# Mutations in a nanobody designed against endoribonuclease YbeY

The target is endoribonuclease YbeY from Actinomycetota.

Target sequence: MTIEVTNTSGRLVPSDEITSLLTFAMGQLNLNPECDLNVGFIDDDYMTQLHIKWMDEPGSTDVLSFPMDMPENEGDVVTLGDIMISPVFAADQARVAGHSAEDEIYILATHALLHIIGYDHADSAEERVMFALQEKIVENWKNK

Starting nanobody, numbered sequentially along its chain: EVQLVESGGGLVQAGGSLRLSCVASGINLGFNANAWYRQPPGNERDWVATIIFGLTAEADSVKGRFTVSRDNAKNTLYLQMNSLEPEDTATYYCWDFRNKIWGQGTLVTVSS

The predicted pose of the binder on its target:
């Protein structure tokens, strides 16, 4: 199992919890625990550069996901992709929403994993599905 | 050819039950997230329930009344609908997230 977490954001981030959560989430989704997944906590300037370059959208955002390989069969070992999170952006969202920055980061990381394995929220109906699944995974993880 | 075919719809009295089926051919459902959506008359499609392996999620409006399940040996997605209400009247569609395909739909009409 290879979940690598790096932090170039300049902020304290819940690296150990993110590793634990994403390991748990992969199990919930029947992904092989030996799949590779990289998580980067980055500052808002770099997030802005990535957002423009890869999504052709201005400004920063909370999370970007970069899928690499899709598992085709149950049990496949692949490099799933990269997840980039702005803890500054996440903290601002959490403050407005009235919950902790860590809780926001947990949701964002789980959301990004679902995106990487092909679960999209291009419309509002799919968004509700994604939100429901990611909340259930985080809640299950907290209660394990 | 790749197809999803829904069945099991019909007319039912309020408080009743129906079980919908969605049979897949040309793809295997077992590795994908699969969902039920519904389109009430004159409205957009609304999400109903999703299954991904052993994890299920349901819309608040149907939680406790509807259960999604899948039988991988039969390559079939199910929706068990209990305690039906007139507001559940809709065409029900199955959806496969990986292959991005819809079924043709099956009409459920719930009368008072």
């Amino acid at each position: 199992m290879t979940i690598e977490v790096t932090n170039t954001s300049g902020r304290l981030v819940p690296s150990d919890e993110i590793t634990s959560l994403l390991t748990f989430a992969m199990g919930q989704l029947n992904l092989n625990p030996e799949c590779d997944l990289n998580v980067g906590f980055i500052d808002d300037d770099y997030m802005t550069q990535l957002h423009i370059k890869w999504m052709d959208e201005p400004g920063s955002t909370d999370v970007l996901s970069f899928p690499m390989d899709m598992p085709e069969n149950e049990g496949d070992v692949v490099t799933l992709g990269d997840i980039m999170i702005s803890p500054v952006f996440a903290a601002d969202q959490a403050r407005v929403a009235g919950h902790s920055a860590e809780d926001e980061i947990y949701i964002l990381a789980t959301h990004a994993l679902l995106h990487i394995i092909g679960y999209d929220h291009a419309d509002s109906a799919e968004e509700r599905v994604m939100f429901a699944l990611q909340e259930k995974i985080v809640e299950n993880w907290k209660n394990k | 050819e790749v197809q999803l075919v829904e069945s099991g719809g019909g007319l039912v009295q309020a408080g009743g039950s129906l079980r919908l089926s969605c049979v897949a051919s040309g793809i295997n459902l077992g590795f994908n997230a699969n969902a039920w959506y519904r389109q009430p008359p004159g409205n957009e499609r609304d999400w109903v329930a999703t299954i991904i392996f052993g994890l299920t999620a349901e819309a608040d409006s149907v939680k406790g009344r509807f259960t999604v399940s899948r039988d991988n040996a039969k390559n079939t997605l199910y929706l068990q609908m209990n305690s039906l209400e007139p507001e559940d009247t809709a065409t029900y569609y199955c959806w496969d997230f990986r292959n991005k395909i819809w079924g043709q739909g099956t009409l459920v009409t719930v009368s008072s």

All structures and effects described here are computed predictions that no measurement has verified.

(1) The mutant p.Ala57Gln/p.Ala59Tyr/p.Phe97Lys has lower predicted affinity than the starting nanobody, which remains the working design. Phe97 in CDR3 originally rests against target Tyr119, Glu126 and Val129, while the two CDR2 alanines only graze a target helix. The mutant cannot be placed reliably on the target. A charge replacing the aromatic ring, or crowding by the larger CDR2 side chains, could be responsible.

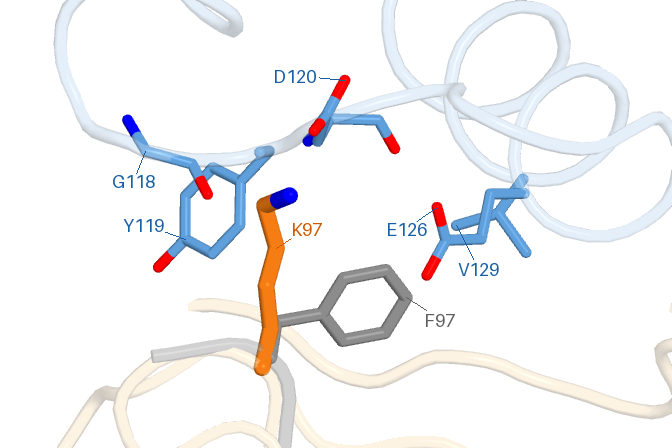
The p.Phe97Lys mutation, overlaid on the earlier design's pose near target Gly118, Tyr119, Asp120, Glu126 and Val129, with the old side chain gray, the new one orange and target residues blue. Dashes in these pictures mark polar contacts in a single prediction; the text counts only contacts that most of the models share.

(2) With p.Ile52Leu in CDR2, predicted affinity is higher, and the mutation is kept. Ile52 contacts target Leu29, Tyr119 and Leu133. Leucine retains the latter two, and binder Phe53 takes up the contact with target Leu29. Moving the side-chain branch away from the backbone may suit this hydrophobic patch, although binder Thr56 loses a backbone hydrogen bond to target Lys136.

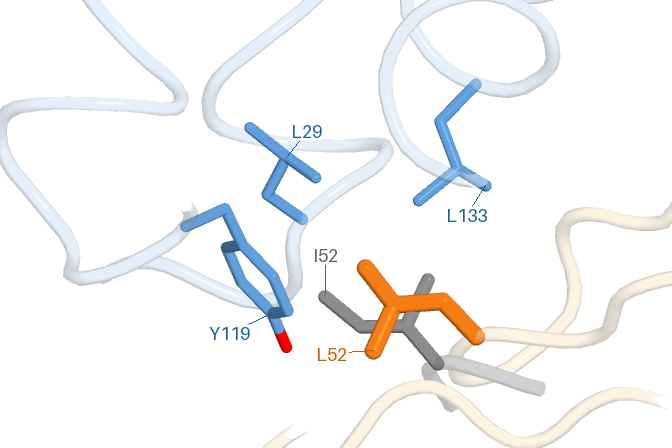
The p.Ile52Leu mutation beside target Leu29, Tyr119 and Leu133.

(3) Introducing p.Gly54Gln in CDR2 gives higher predicted affinity and a new working design. Glycine makes no consistent contact, whereas glutamine lightly reaches target Gly27, Gln28 and Asn30, where a helix gives way to a loop. Its amide can donate and accept hydrogen bonds, which plausibly suits this polar edge.

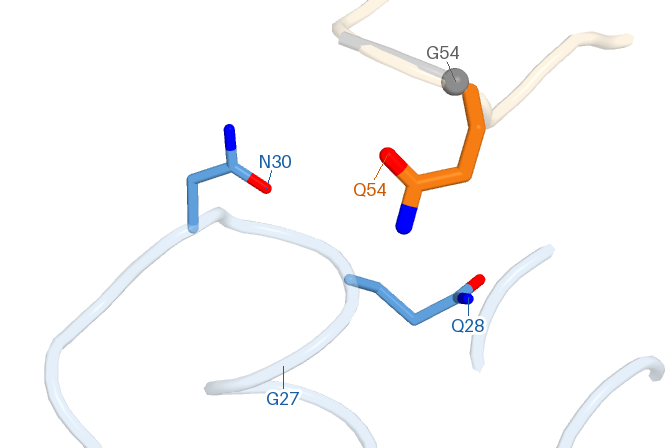
The p.Gly54Gln mutation with target Gly27, Gln28 and Asn30.

(4) For p.Phe53Leu/p.Leu55Arg, both in CDR2, predicted affinity is much lower, and the working design stands. Phe53 lies against target Leu29 and Asn30, and Leu55 against target Leu133, Lys136 and Ile137. The mutant has no dependable binding geometry. Arginine would bring positive charge to a largely nonpolar site beside a lysine, but this pair does not separate that effect from the loss of the ring.

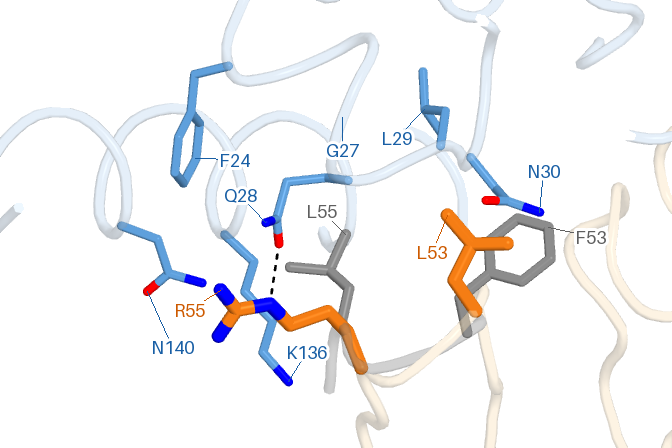
The p.Phe53Leu/p.Leu55Arg mutations near target Gln28, Leu29, Asn30 and Lys136.

(5) The pair p.Phe31Gly/p.Leu55Val yields higher predicted affinity, and both mutations are carried forward. Position 31 in CDR1 only brushes target Tyr119, before and after. Val55 preserves the contacts with target Leu133, Lys136 and Ile137 and adds Gln28. Binder Asp46 gains a salt bridge to target Arg128, while binder Tyr37 releases target Ala125. A shorter hydrophobic side chain may seat CDR2 better, although either mutation could supply the gain.

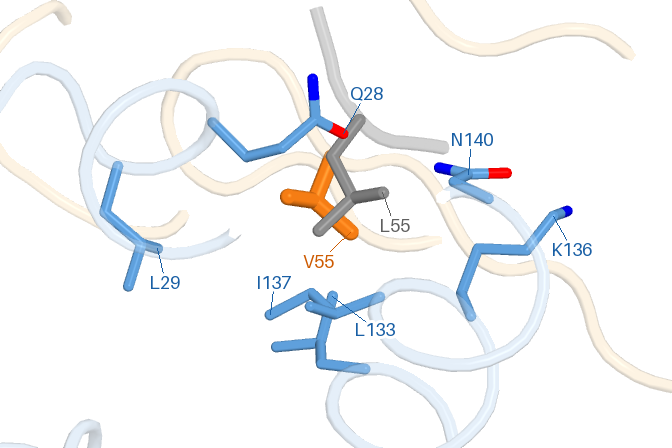
The p.Leu55Val mutation among target Gln28, Leu133, Lys136 and Ile137.

(6) With p.Thr50Ile/p.Phe53His in CDR2, predicted affinity is essentially unchanged, and neither mutation is adopted. Ile50 meets target Val129 and Leu133 as threonine does. His53 stays against target Leu29 and Asn30, adding hydrogen bonds to Asn30 and the Leu29 backbone. These gains may be offset at target Lys136, which loses its hydrogen bond with binder Thr56 and its salt bridge with binder Glu58.

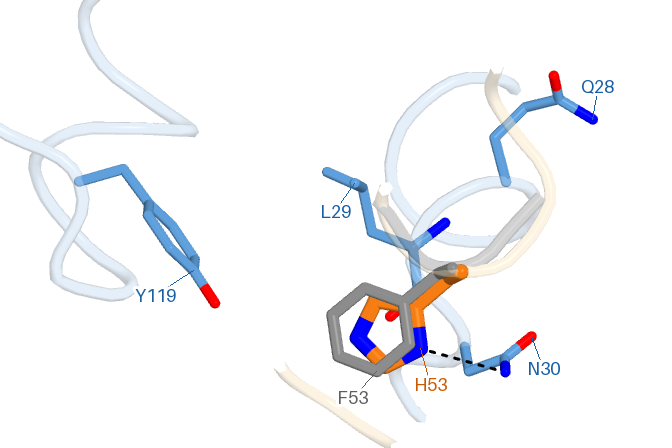
The p.Phe53His mutation with target Gln28, Leu29, Asn30 and Tyr119.

(7) The CDR2 mutant p.Phe53Ala/p.Thr56Gln/p.Ala57Val shows much lower predicted affinity and is set aside. In the working design, Phe53 covers target Leu29 and Asn30, the Thr56 backbone bonds to target Lys136, and Ala57 sits against target Ala132. No reliable complex emerges for the mutant. Valine may be too bulky where a methyl group meets the helix, but the three effects cannot be separated.

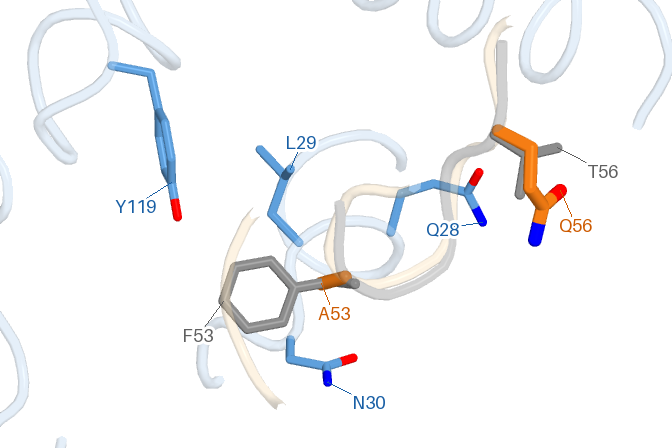
The p.Phe53Ala/p.Thr56Gln mutations, overlaid on the earlier design's pose with target Gln28, Leu29, Asn30 and Tyr119.

(8) Under p.Phe53Leu/p.Val55Tyr, predicted affinity is far lower, so the working design is retained. The mutant's placement is uncertain, leaving its contacts unknown. Val55 fits among target Gln28, Leu133, Lys136 and Ile137, where a tyrosine ring may not find room. As in mutant 4, the accompanying replacement of Phe53 prevents a firm attribution.

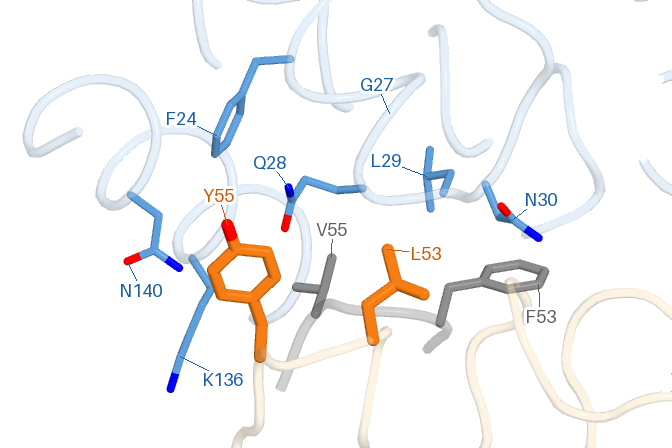
The p.Phe53Leu/p.Val55Tyr mutations near target Gln28, Leu29, Asn30 and Lys136.

(9) On its own, p.Val55Asn makes predicted affinity much lower and is not kept. The nanobody again lacks a well-defined position on the target. Asparagine is close to valine in size, so polarity is the likely problem: its amide would give up water without finding hydrogen-bond partners on the side chains of target Leu133 and Ile137.

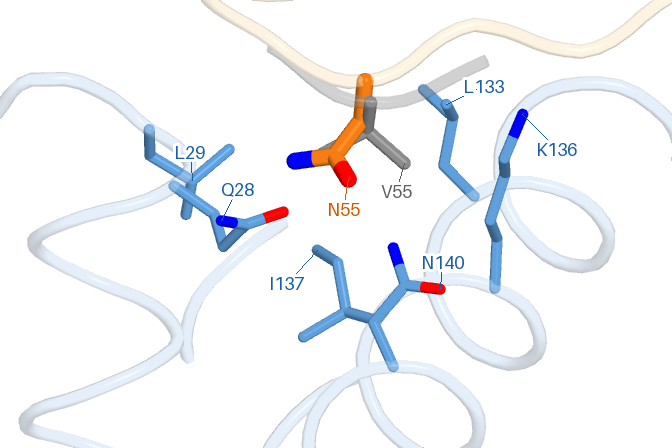
The p.Val55Asn mutation among target Gln28, Leu133, Lys136 and Ile137.

(10) The CDR3 mutation p.Lys100Arg leaves predicted affinity about the same, and lysine stays. Lys100 forms a salt bridge with target Glu126, and the broader guanidinium group of arginine reaches target Asp123 as well. The added pairing may bring little because water competes for these charged groups.

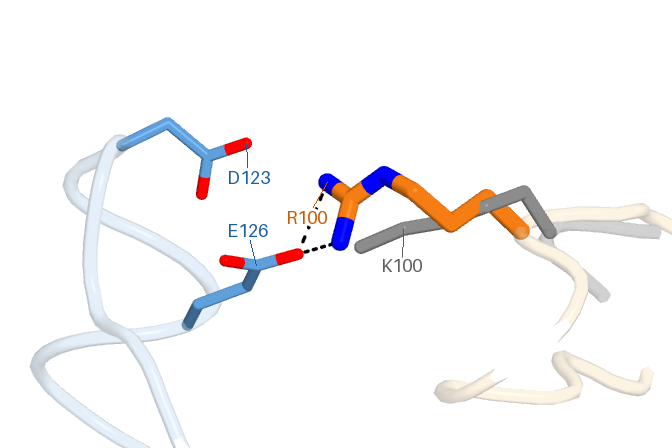
The p.Lys100Arg mutation with target Asp123 and Glu126.

(11) For p.Thr50Phe/p.Leu52Phe/p.Phe97Leu, predicted affinity is much lower, and none of the mutations is retained. Phe50 adds target Ala132 to its contacts, Phe52 loses target Leu29, and Leu97 meets target Tyr119 and Glu126 instead of Val129. Binder Gln54 also loses its hydrogen bonds to target Asn30 and the Gln28 backbone. The two new rings may lift CDR2 from that polar edge, though the CDR3 change could contribute.

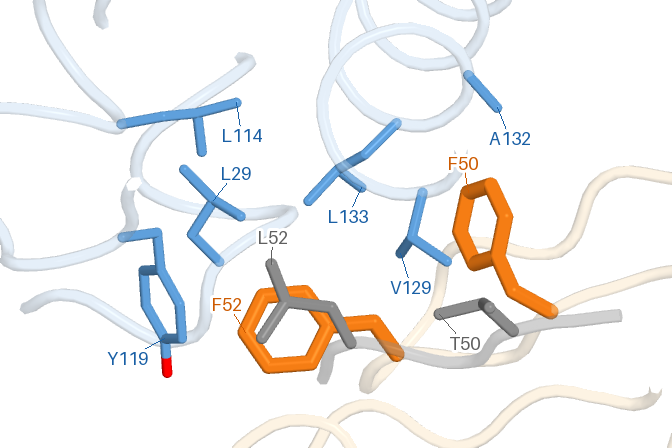
The p.Thr50Phe/p.Leu52Phe mutations with target Leu29, Tyr119, Val129, Ala132 and Leu133.

(12) The mutant p.Ala33Val/p.Thr56Phe has lower predicted affinity and is dropped. In CDR1, Val33 presses on target Tyr119 and Leu133, where alanine only skims Tyr119. In CDR2, Phe56 loses the backbone hydrogen bond to target Lys136, and the salt bridge from binder Glu58 to that lysine disappears. Binder Phe97 also leaves target Val129. The added nonpolar contact apparently fails to compensate, and either mutation could be the cause.

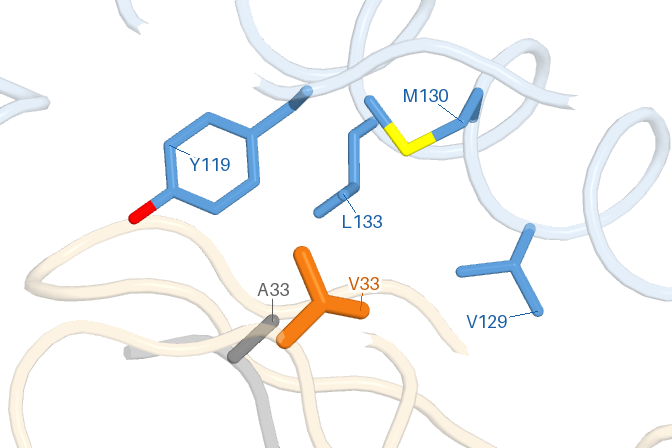
The p.Ala33Val mutation beside target Tyr119, Val129, Met130 and Leu133.

(13) With p.Phe53Gly/p.Thr56Glu/p.Lys100Asn, predicted affinity is higher, and this mutant becomes the working design. All three positions are left with only slight contact: Gly53 gives up packing against target Leu29 and Asn30, Glu56 the backbone bond to target Lys136, and Asn100 the salt bridge to target Glu126. These losses do not explain the result. Elsewhere, the binder's Ala33 backbone gains a hydrogen bond to target Tyr119, and binder Tyr37 gains one to the backbone of target Ala125, suggesting that the nanobody settles more favorably. Phe53 is dispensable here, which points toward its partner mutations in mutants 4, 7 and 8.

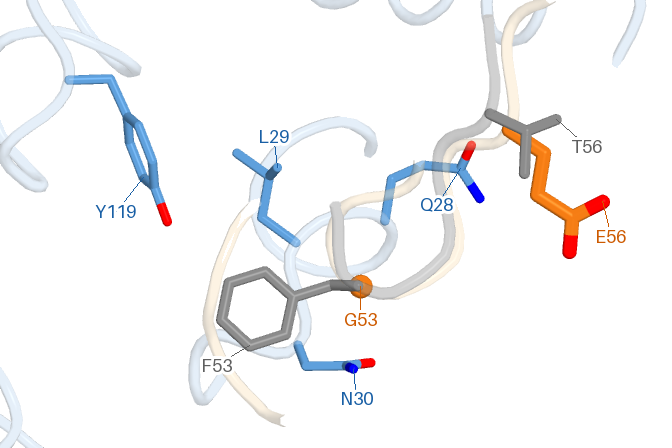
The p.Phe53Gly/p.Thr56Glu mutations with target Gln28, Leu29, Asn30 and Tyr119.

(14) After p.Ala33Asp in CDR1, predicted affinity is far lower, and alanine is retained. Aspartate still touches target Tyr119, but the backbone hydrogen bond is lost. The nanobody shifts, and its Tyr37 parts from target Ala125 and Val129. A carboxylate is probably costly to bury against this aromatic, mostly nonpolar surface.

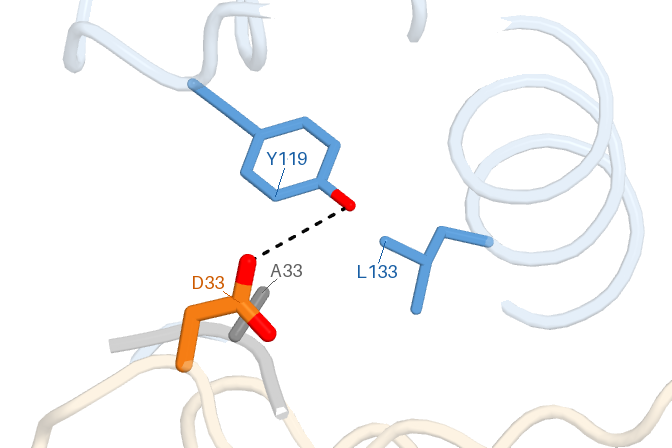
The p.Ala33Asp mutation beside target Tyr119 and Leu133.

(15) The neighboring mutation p.Asn32His gives much lower predicted affinity and is not adopted. Both side chains make only glancing contact with target Tyr119. Binder Gly31 gains a backbone hydrogen bond to that tyrosine, but Arg98 in CDR3 loses its packing and hydrogen bond there, along with its bond to the backbone of target Ile117. The effect therefore seems indirect, with histidine disturbing how CDR1 and CDR3 share the tyrosine.

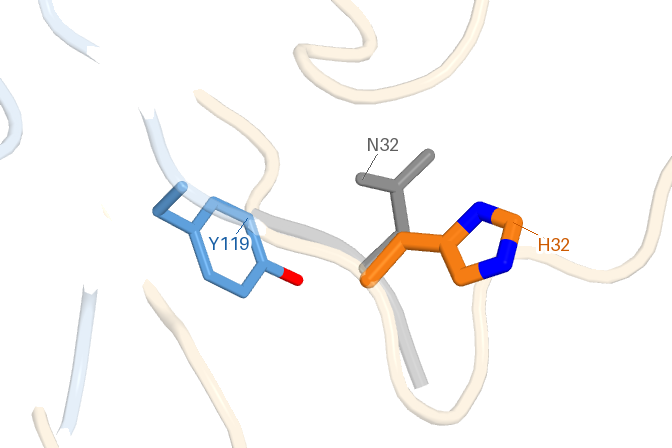
The p.Asn32His mutation beside target Tyr119.

The best design overall is mutant 13, with a confidently modelled interface and much higher predicted affinity than the starting nanobody. It carries p.Phe31Gly/p.Ile52Leu/p.Phe53Gly/p.Gly54Gln/p.Leu55Val/p.Thr56Glu/p.Lys100Asn.

Final sequence: EVQLVESGGGLVQAGGSLRLSCVASGINLGGNANAWYRQPPGNERDWVATILGQVEAEADSVKGRFTVSRDNAKNTLYLQMNSLEPEDTATYYCWDFRNNIWGQGTLVTVSS

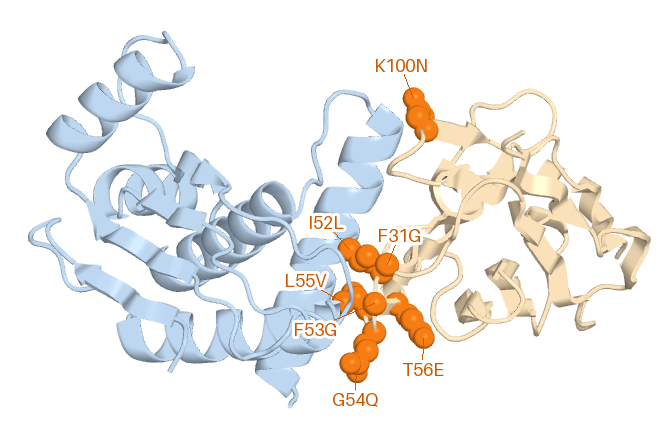
The whole final complex, with the target pale blue, the binder pale orange and side chains that differ from the start as orange spheres.

Against this target, the predictions favor a compact, mostly nonpolar CDR2 face. Leu52 covers target Leu29, Tyr119 and Leu133, Val55 meets target Leu133, Lys136 and Ile137, and the small Thr50 and Ala57 lie along that same helix. At the polar edge they favor glutamine at binder position 54, which in the final design bonds to target Gly27, Gln28 and Asn30. Around target Tyr119 they favor a small, uncharged Ala33 and retention of Asn32, with Phe97 and Arg98 supplying packing and hydrogen bonds. The binder's aromatic Tyr37, Trp47, Trp95 and Trp102 cover the target helix from Ala125 to Ala132, although no mutant tests them.

The predictions most clearly disfavor asparagine at binder position 55, aspartate at 33 and histidine at 32. Combined mutants also caution against arginine or tyrosine at 55, paired aromatic rings at 50 and 52, enlarging Ala57 and replacing Phe97. Extra hydrogen bonds or salt bridges from positions 53 and 100 bring no evident gain in predicted affinity.